Design review of a minibinder against nitrogen regulatory protein P-II

The target was nitrogen regulatory protein P-II from Bacteroidota, possibly a single domain of it, with the sequence: MKLLIVTAIAECRNVVGVVFERRGIRKYSIVPISGVSLEETRQLTDNWFGGPSGVDRFESVMLFCFTEEGIADAVLSELEHFNQEEKPDFPVRGLVLPVERSI

The starting binder, 84 residues long, was: MSKIERLLAAIVADYPDDPEVRELARLYAEFERQRPGGASPALIAETRALAQRVRRRFDANPGDPRGEFKVGRAVRHIGYALRQ

Modelled complex:
């Protein structure tokens, strides 16, 4: 069993949810979070909209579920494809962790 | 045409029967015309309020995740532009 965690900027929430559901994930959690960036990305990317102090806070979400490795890998591959094709201002990020023990 | 105006034009093309998307594009274009001399506070407030309402409506529609993404991105950029 794996823990799949995905973080995304708020406008990608339903995209990620649809990917989870399409891959057969029937139960998952959504947590509102704040993204923080300390990098000055304005010089490296067009249209970066940082805050006045150089610290940017973004309305973001974390989605997570417990699933099988094959499903988790398929979700990560599809989200990587979304990043490549739609190029959101902040890429969707995902990771897969082994679950050592659970109840 | 600014990047935001291009984003809004694409959304208008995708949702031709949505009057609020069309009105948002109109208000933002007026903001851009006023920007060099200082856009009126009333226009800024109206544009921000409509942008937030449109974003909320698209966010609430799970059947159109691409609309949520496109509208949410445009509205985020508008919010930054309106802060000046």

All structures and binding changes described here were predicted by computation, and none was observed in an experiment.

Round 1 made the edit P65→Y in the binder's fourth helix, and the variant scored far below the starting design. The proline had rested against target N14, V15 and V18, whereas the tyrosine variant could not be placed reliably on the target. That helical surface probably had too little room for a large aromatic ring, though no dependable structure was available to show a clash. The starting design remained the incumbent.

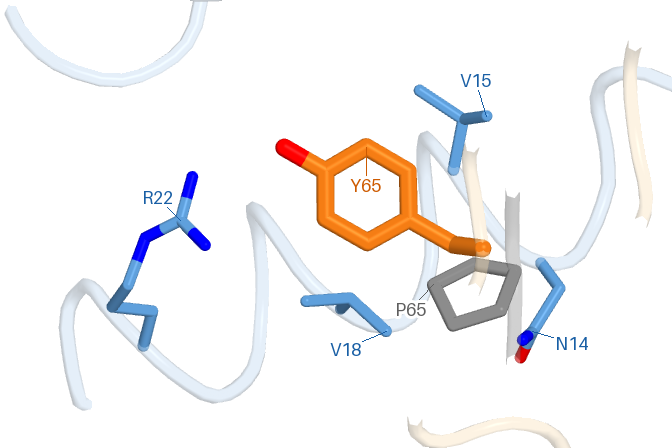
Binder edit P65→Y, with the old side chain in gray, the new one in orange, and target N14, V15, V18 and R22 in blue. Dashes in these pictures mark polar contacts in a single prediction; the text goes by what most predictions agree on, which may be fewer bonds.

Round 2 paired E68→D with F69→M in helix 4, and the pair was predicted to be tolerated, with no clear change in binding. The shorter D68 kept a hydrogen bond to target N14 but lost the salt bridge to R13. M69 still lay against target E11, C12 and F82, without the phenylalanine's reach to E86 and P88 or its backbone hydrogen bond to E11. The binder also shifted position. The contacts did not explain why these losses cost so little, and neither edit was kept.

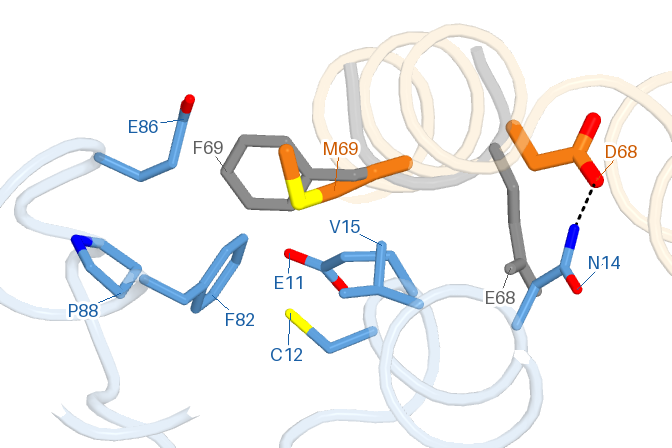
Binder edits F69→M and E68→D beside target E11, C12, N14, F82, E86 and P88.

In round 3, R73→Y in helix 4 gave a design predicted to bind worse. The arginine had lain against target E11 and D89, and after the edit no trustworthy binding arrangement emerged. A flexible, positive side chain plausibly suited these two acidic residues better than a rigid, neutral ring.

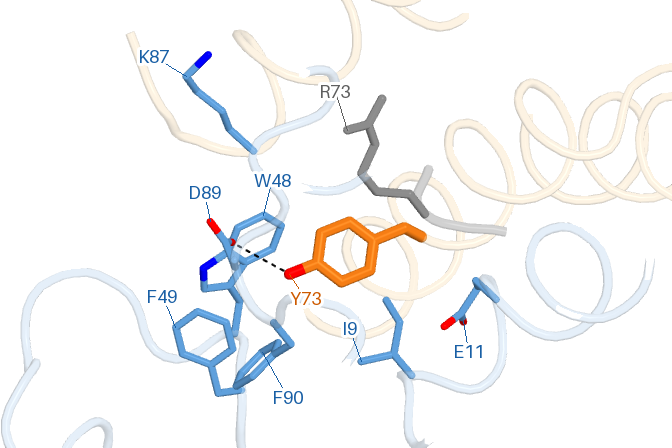
Binder edit R73→Y among target I9, E11, K87, D89 and F90.

Round 4 combined I4→T in helix 1 with P62→R in the loop before helix 4, and scored far above the incumbent. The proline had only grazed target N14 and V18, while R62 formed a hydrogen bond to N14 and a salt bridge to E21. Neither residue at binder position 4 made a lasting contact, so the arginine's length and charge were the likelier source of the gain. Binder H77 lost its contact with target N47. Both edits entered the new incumbent.

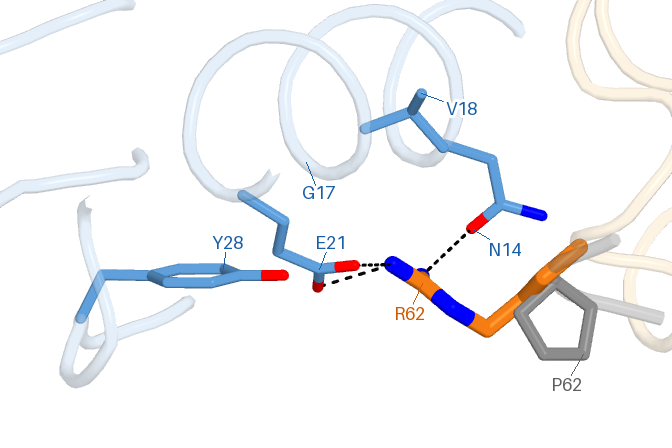
Binder edit P62→R with target N14, G17, V18, E21 and Y28.

Round 5 introduced R55→H in helix 3 with R76→K and Y80→F in helix 4, a set predicted to destabilize the complex severely. H55 gave up the salt bridge to target E59. K76 still paired with target E11 but lost the arginine's salt bridge to D89 and its contact with I9, while F80 lay against target W48 just as the tyrosine had. Binder E68 and F69 also lost hydrogen bonds to the target backbone. New salt bridges elsewhere did not compensate, and removal of the two arginines seemed the likeliest cause.

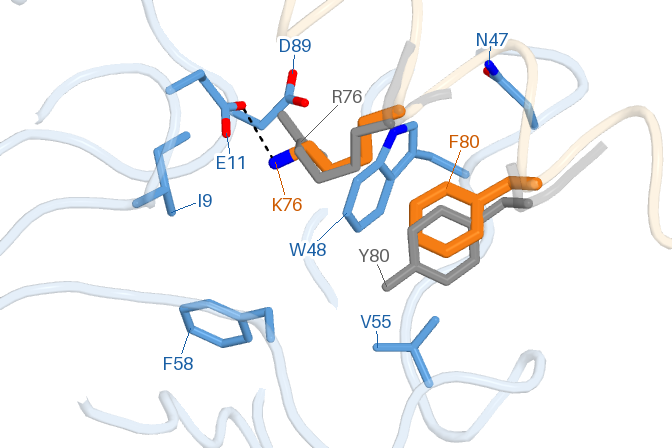
Binder edits R76→K and Y80→F near target I9, E11, N47, W48 and D89.

With R66→A, K70→Q and R76→Y, all in helix 4, the design of round 6 was expected to be a much weaker binder. In the incumbent, R66 had leaned on target F82 and paired with E86, K70 had brushed target E86, and R76 had bridged target E11 and D89. The variant had no reliable modelled position on the target. Removing three positive charges opposite acidic residues may have been responsible, but no single edit could be blamed.

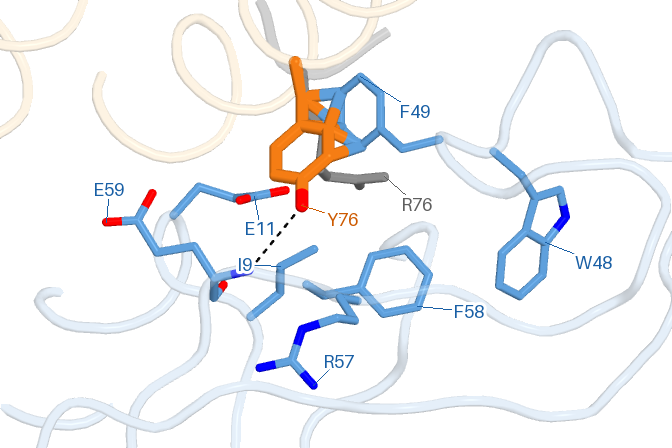
Binder edit R76→Y with target I9, E11, W48, F49 and F58.

Round 7 tried R66→K and A81→G in helix 4, and scored about level with the incumbent. The lysine only skimmed target V15 and E86, giving up the arginine's contact with F82 and its salt bridge to E86. Binder position 81 had no persistent contact either way. The result suggested that this salt bridge was dispensable, and the incumbent stayed.

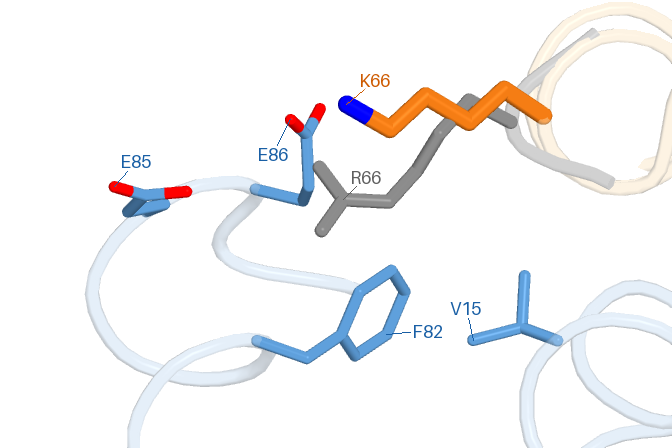
Binder edit R66→K beside target V15, F82, E85 and E86.

In round 8, the loop reversion R62→P and the helix 4 edit V71→M were together predicted to be highly damaging. The proline lost the arginine's bonds to target N14 and E21, and binder D59 and E68 also lost hydrogen bonds to N14. Binder position 71 did not engage the target before or after, although an effect on the fold could not be excluded. Since binder T4 was still present, this strengthened the case that R62 had driven the gain in round 4.

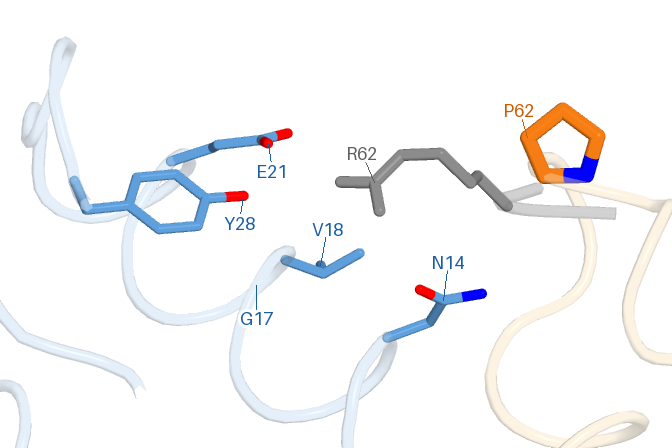
Binder edit R62→P opposite target N14, G17, V18, E21 and Y28.

Round 9 tested H77→F alone in helix 4, and it scored below the incumbent. The histidine's hydrogen bond to target D89 gave way to a nonpolar contact with L44, and binder K3 lost its salt bridge to D89 as well. New hydrogen bonds from binder T4 to target D46 and from binder R62 to target Y28 did not make up the difference. A bulky hydrophobic ring may have been a poor neighbor for the charged D89.

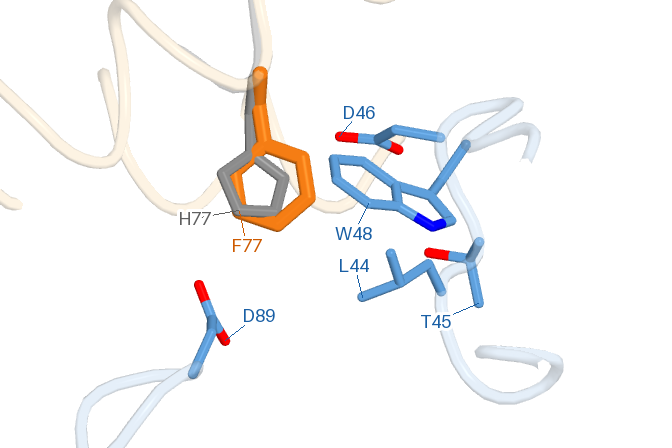
Binder edit H77→F among target L44, T45, D46, W48 and D89.

Round 10 joined R62→V in the loop to H77→N in helix 4, and the design was predicted to bind far worse. Valine, short and uncharged, lost the salt bridge to target E21 and scarcely reached N14. N77 traded the hydrogen bond to target D89 for glancing contacts with L44, N47 and D89. A large drop again accompanied the removal of binder R62, though the second edit may have contributed.

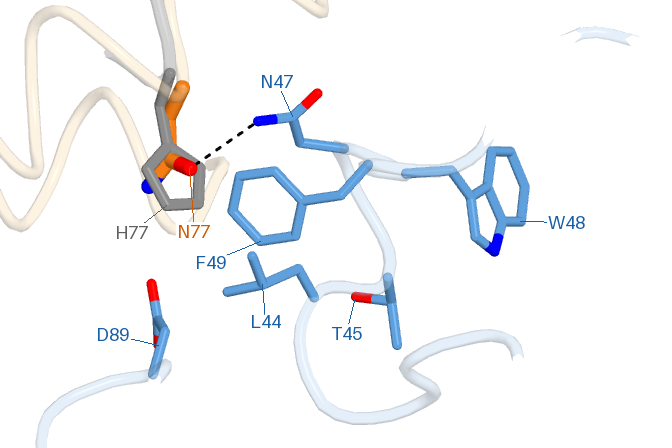
Binder edit H77→N near target L44, T45, N47 and D89.

The single helix 4 edit of round 11, R66→Y, left predicted binding essentially unchanged. The tyrosine lay across target V15, F82 and E86, with no counterpart to the arginine's salt bridge to E86. This site apparently accepted an uncharged side chain covering the patch around target F82. The edit was not carried forward.

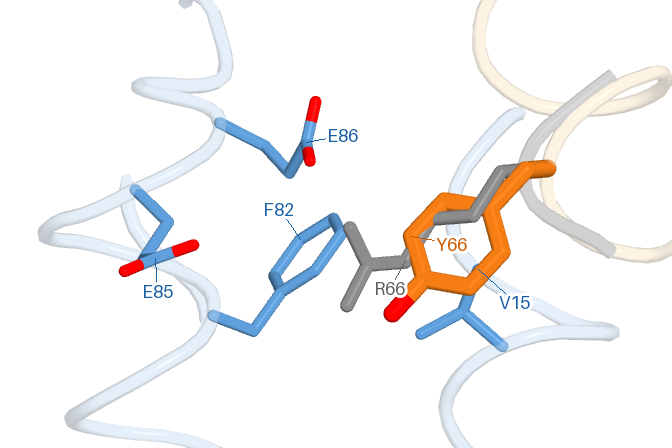
Binder edit R66→Y with target V15, F82, E85 and E86.

Round 12 brought R66→L, E68→N and H77→T into helix 4, a combination predicted to be advantageous. L66 kept contact with target F82 and E86 without a salt bridge. N68 lost the glutamate's salt bridge to target R13 and its hydrogen bond to the N14 backbone, and T77 let go of target D89. Hydrogen bonds from binder R62 to target N14 and from binder F69 to target E11 also disappeared. Leucine may have suited the nonpolar F82, but the contacts, mostly losses, did not explain the gain. All three edits passed into the incumbent.

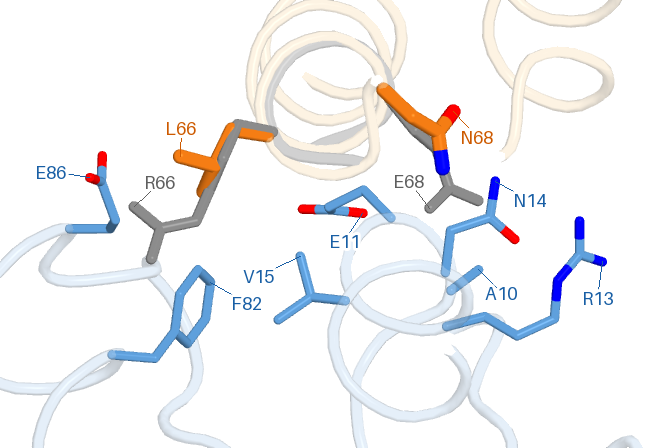
Binder edits E68→N and R66→L beside target E11, R13, N14, F82 and E86.

Round 13 changed one of those positions again with N68→S, which was predicted to stabilize the complex. Where the asparagine had made only fleeting contact with target E11 and N14, the serine settled against N14 and hydrogen-bonded to it. A small hydroxyl side chain seemed to fit this spot better than the larger amide. As the only edit, S68 could be credited with the gain, and this design became the incumbent.

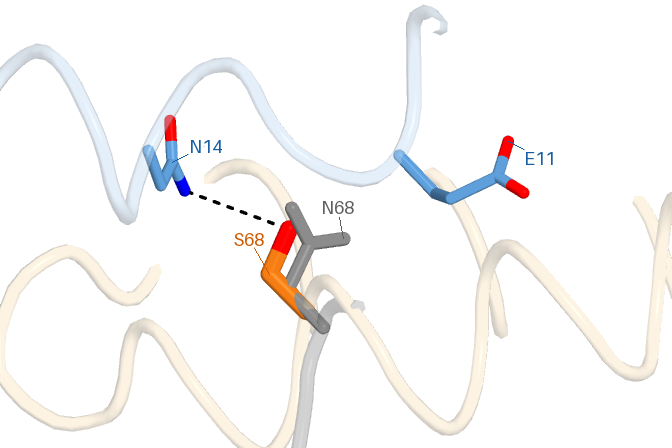
Binder edit N68→S next to target E11 and N14.

Round 14 made R6→S in helix 1, D59→Q in helix 3 and L66→W in helix 4, and the result was expected to be a weaker binder. Q59 kept a backbone hydrogen bond to target N14 and added bonds to A10 and R13. W66 met target F82 and E86 as the leucine had, and binder position 6 stayed out of the interface. However, the binder moved on the target, and its R73 lost contact with target E11. The larger side chains may have forced a less favorable seating despite the added bonds.

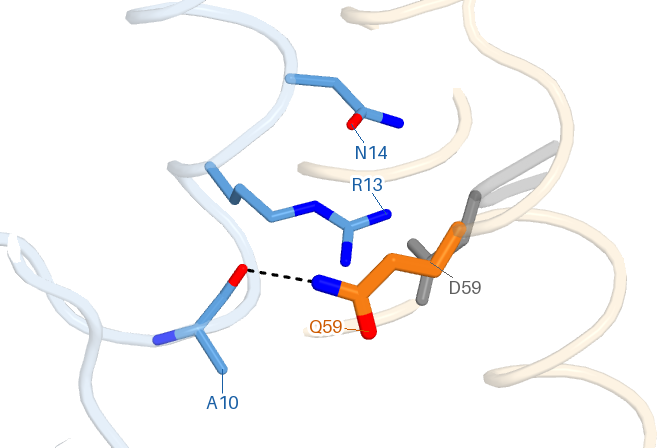
Binder edit D59→Q with target A10, R13 and N14.

In round 15, F58→T in helix 3 with R73→H and Y80→N in helix 4 scored below the incumbent. H73 exchanged the arginine's contact with target E11 for a hydrogen bond to D89, and N80 no longer reached target N47. Binder position 58 remained at the fringe of target N14, while binder S68 stopped resting against that residue. Lost packing was a plausible cause, either at the interface or within the binder, where two aromatic rings had been removed.

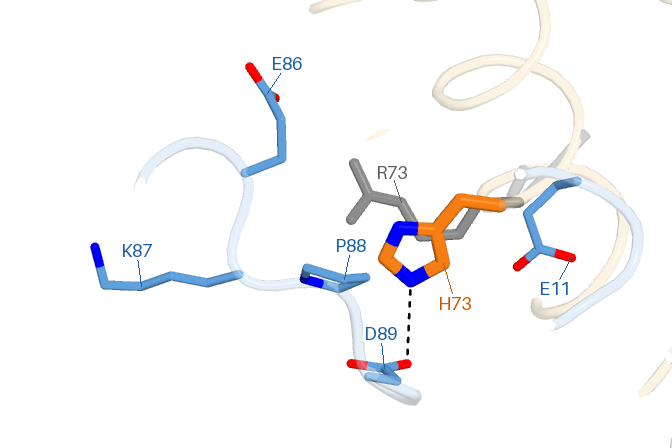
Binder edit R73→H among target E11, E86, K87, P88 and D89.

Round 16 combined K3→E in helix 1, A45→R in helix 3 and N61→D in the loop, and was predicted to bind about as well as the incumbent. Reversing the charge at binder position 3 removed a salt bridge to target D89 and moved the side chain from target D46 to L44 and T45. Binder R45 made no lasting contact, D61 only grazed target N14 as before, and S68 lost its hydrogen bond to N14. The K3 salt bridge appeared not to be essential, and the edits were not adopted.

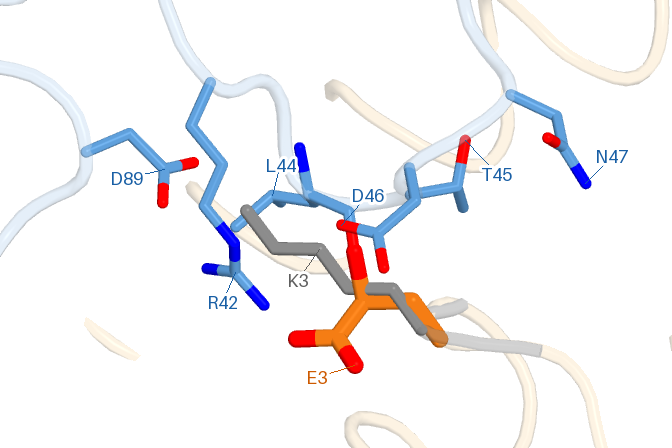
Binder edit K3→E near target L44, T45, D46 and D89.

Round 17 placed P65→A, T77→K and Y80→R in helix 4, and the design scored on a par with the incumbent. Alanine preserved the proline's contacts with target N14, V15 and V18, consistent with a site suited to small residues. K77 gained a salt bridge to target D89, while R80 left target N47 and only brushed D56 and F58. The gain and loss may have cancelled, or both may have been minor. The incumbent was retained.

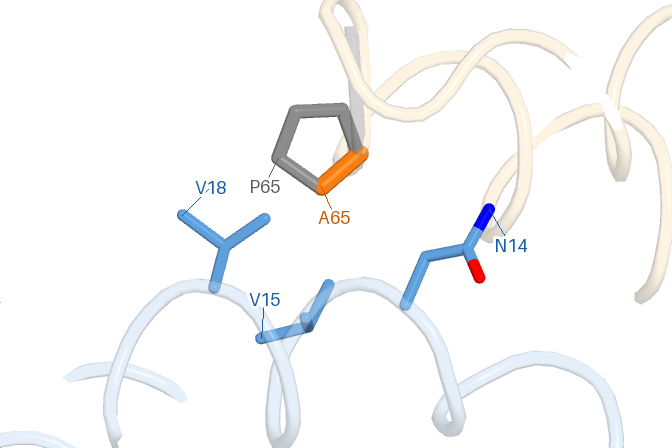
Binder edit P65→A against target N14, V15 and V18.

The best design overall came from round 13 and differed from the start by I4→T, P62→R, R66→L, E68→S and H77→T. It was predicted to bind far better than the starting design, through a confidently modelled interface. Its sequence was: MSKTERLLAAIVADYPDDPEVRELARLYAEFERQRPGGASPALIAETRALAQRVRRRFDANRGDPLGSFKVGRAVRTIGYALRQ

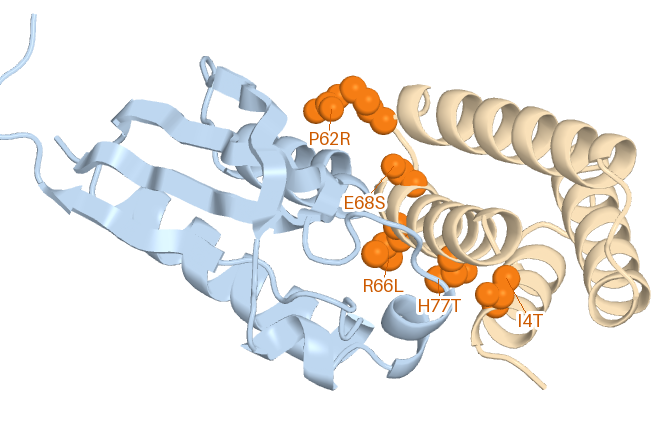
The whole final complex, with the target in pale blue, the binder in pale orange and the side chains that differ from the start as orange spheres.

The predictions favored a binder that met this target with helix 4 and the preceding loop, offering arginines to its acidic residues. The best-supported case was binder R62, which reached target E21 and, in the final design, Y28. Binder R76 between target E11 and D89, R73 against E11 and R55 opposite E59 also appeared worth keeping, although R76 and R55 were changed only alongside other edits. Near target N14, the predictions favored small side chains: proline or alanine at binder position 65, and a hydrogen-bonding serine at 68. The patch around target F82 was covered by binder L66 and F69, with methionine tolerated at 69 in a paired edit and no need for a charge at 66.

The predictions argued against tyrosine at binder positions 65 and 73, phenylalanine at 77, and combinations that removed R62 or R76. They also gave no reason to add polar contacts for their own sake, since some designs gained hydrogen bonds and scored below the incumbent, while one shed several and scored above it.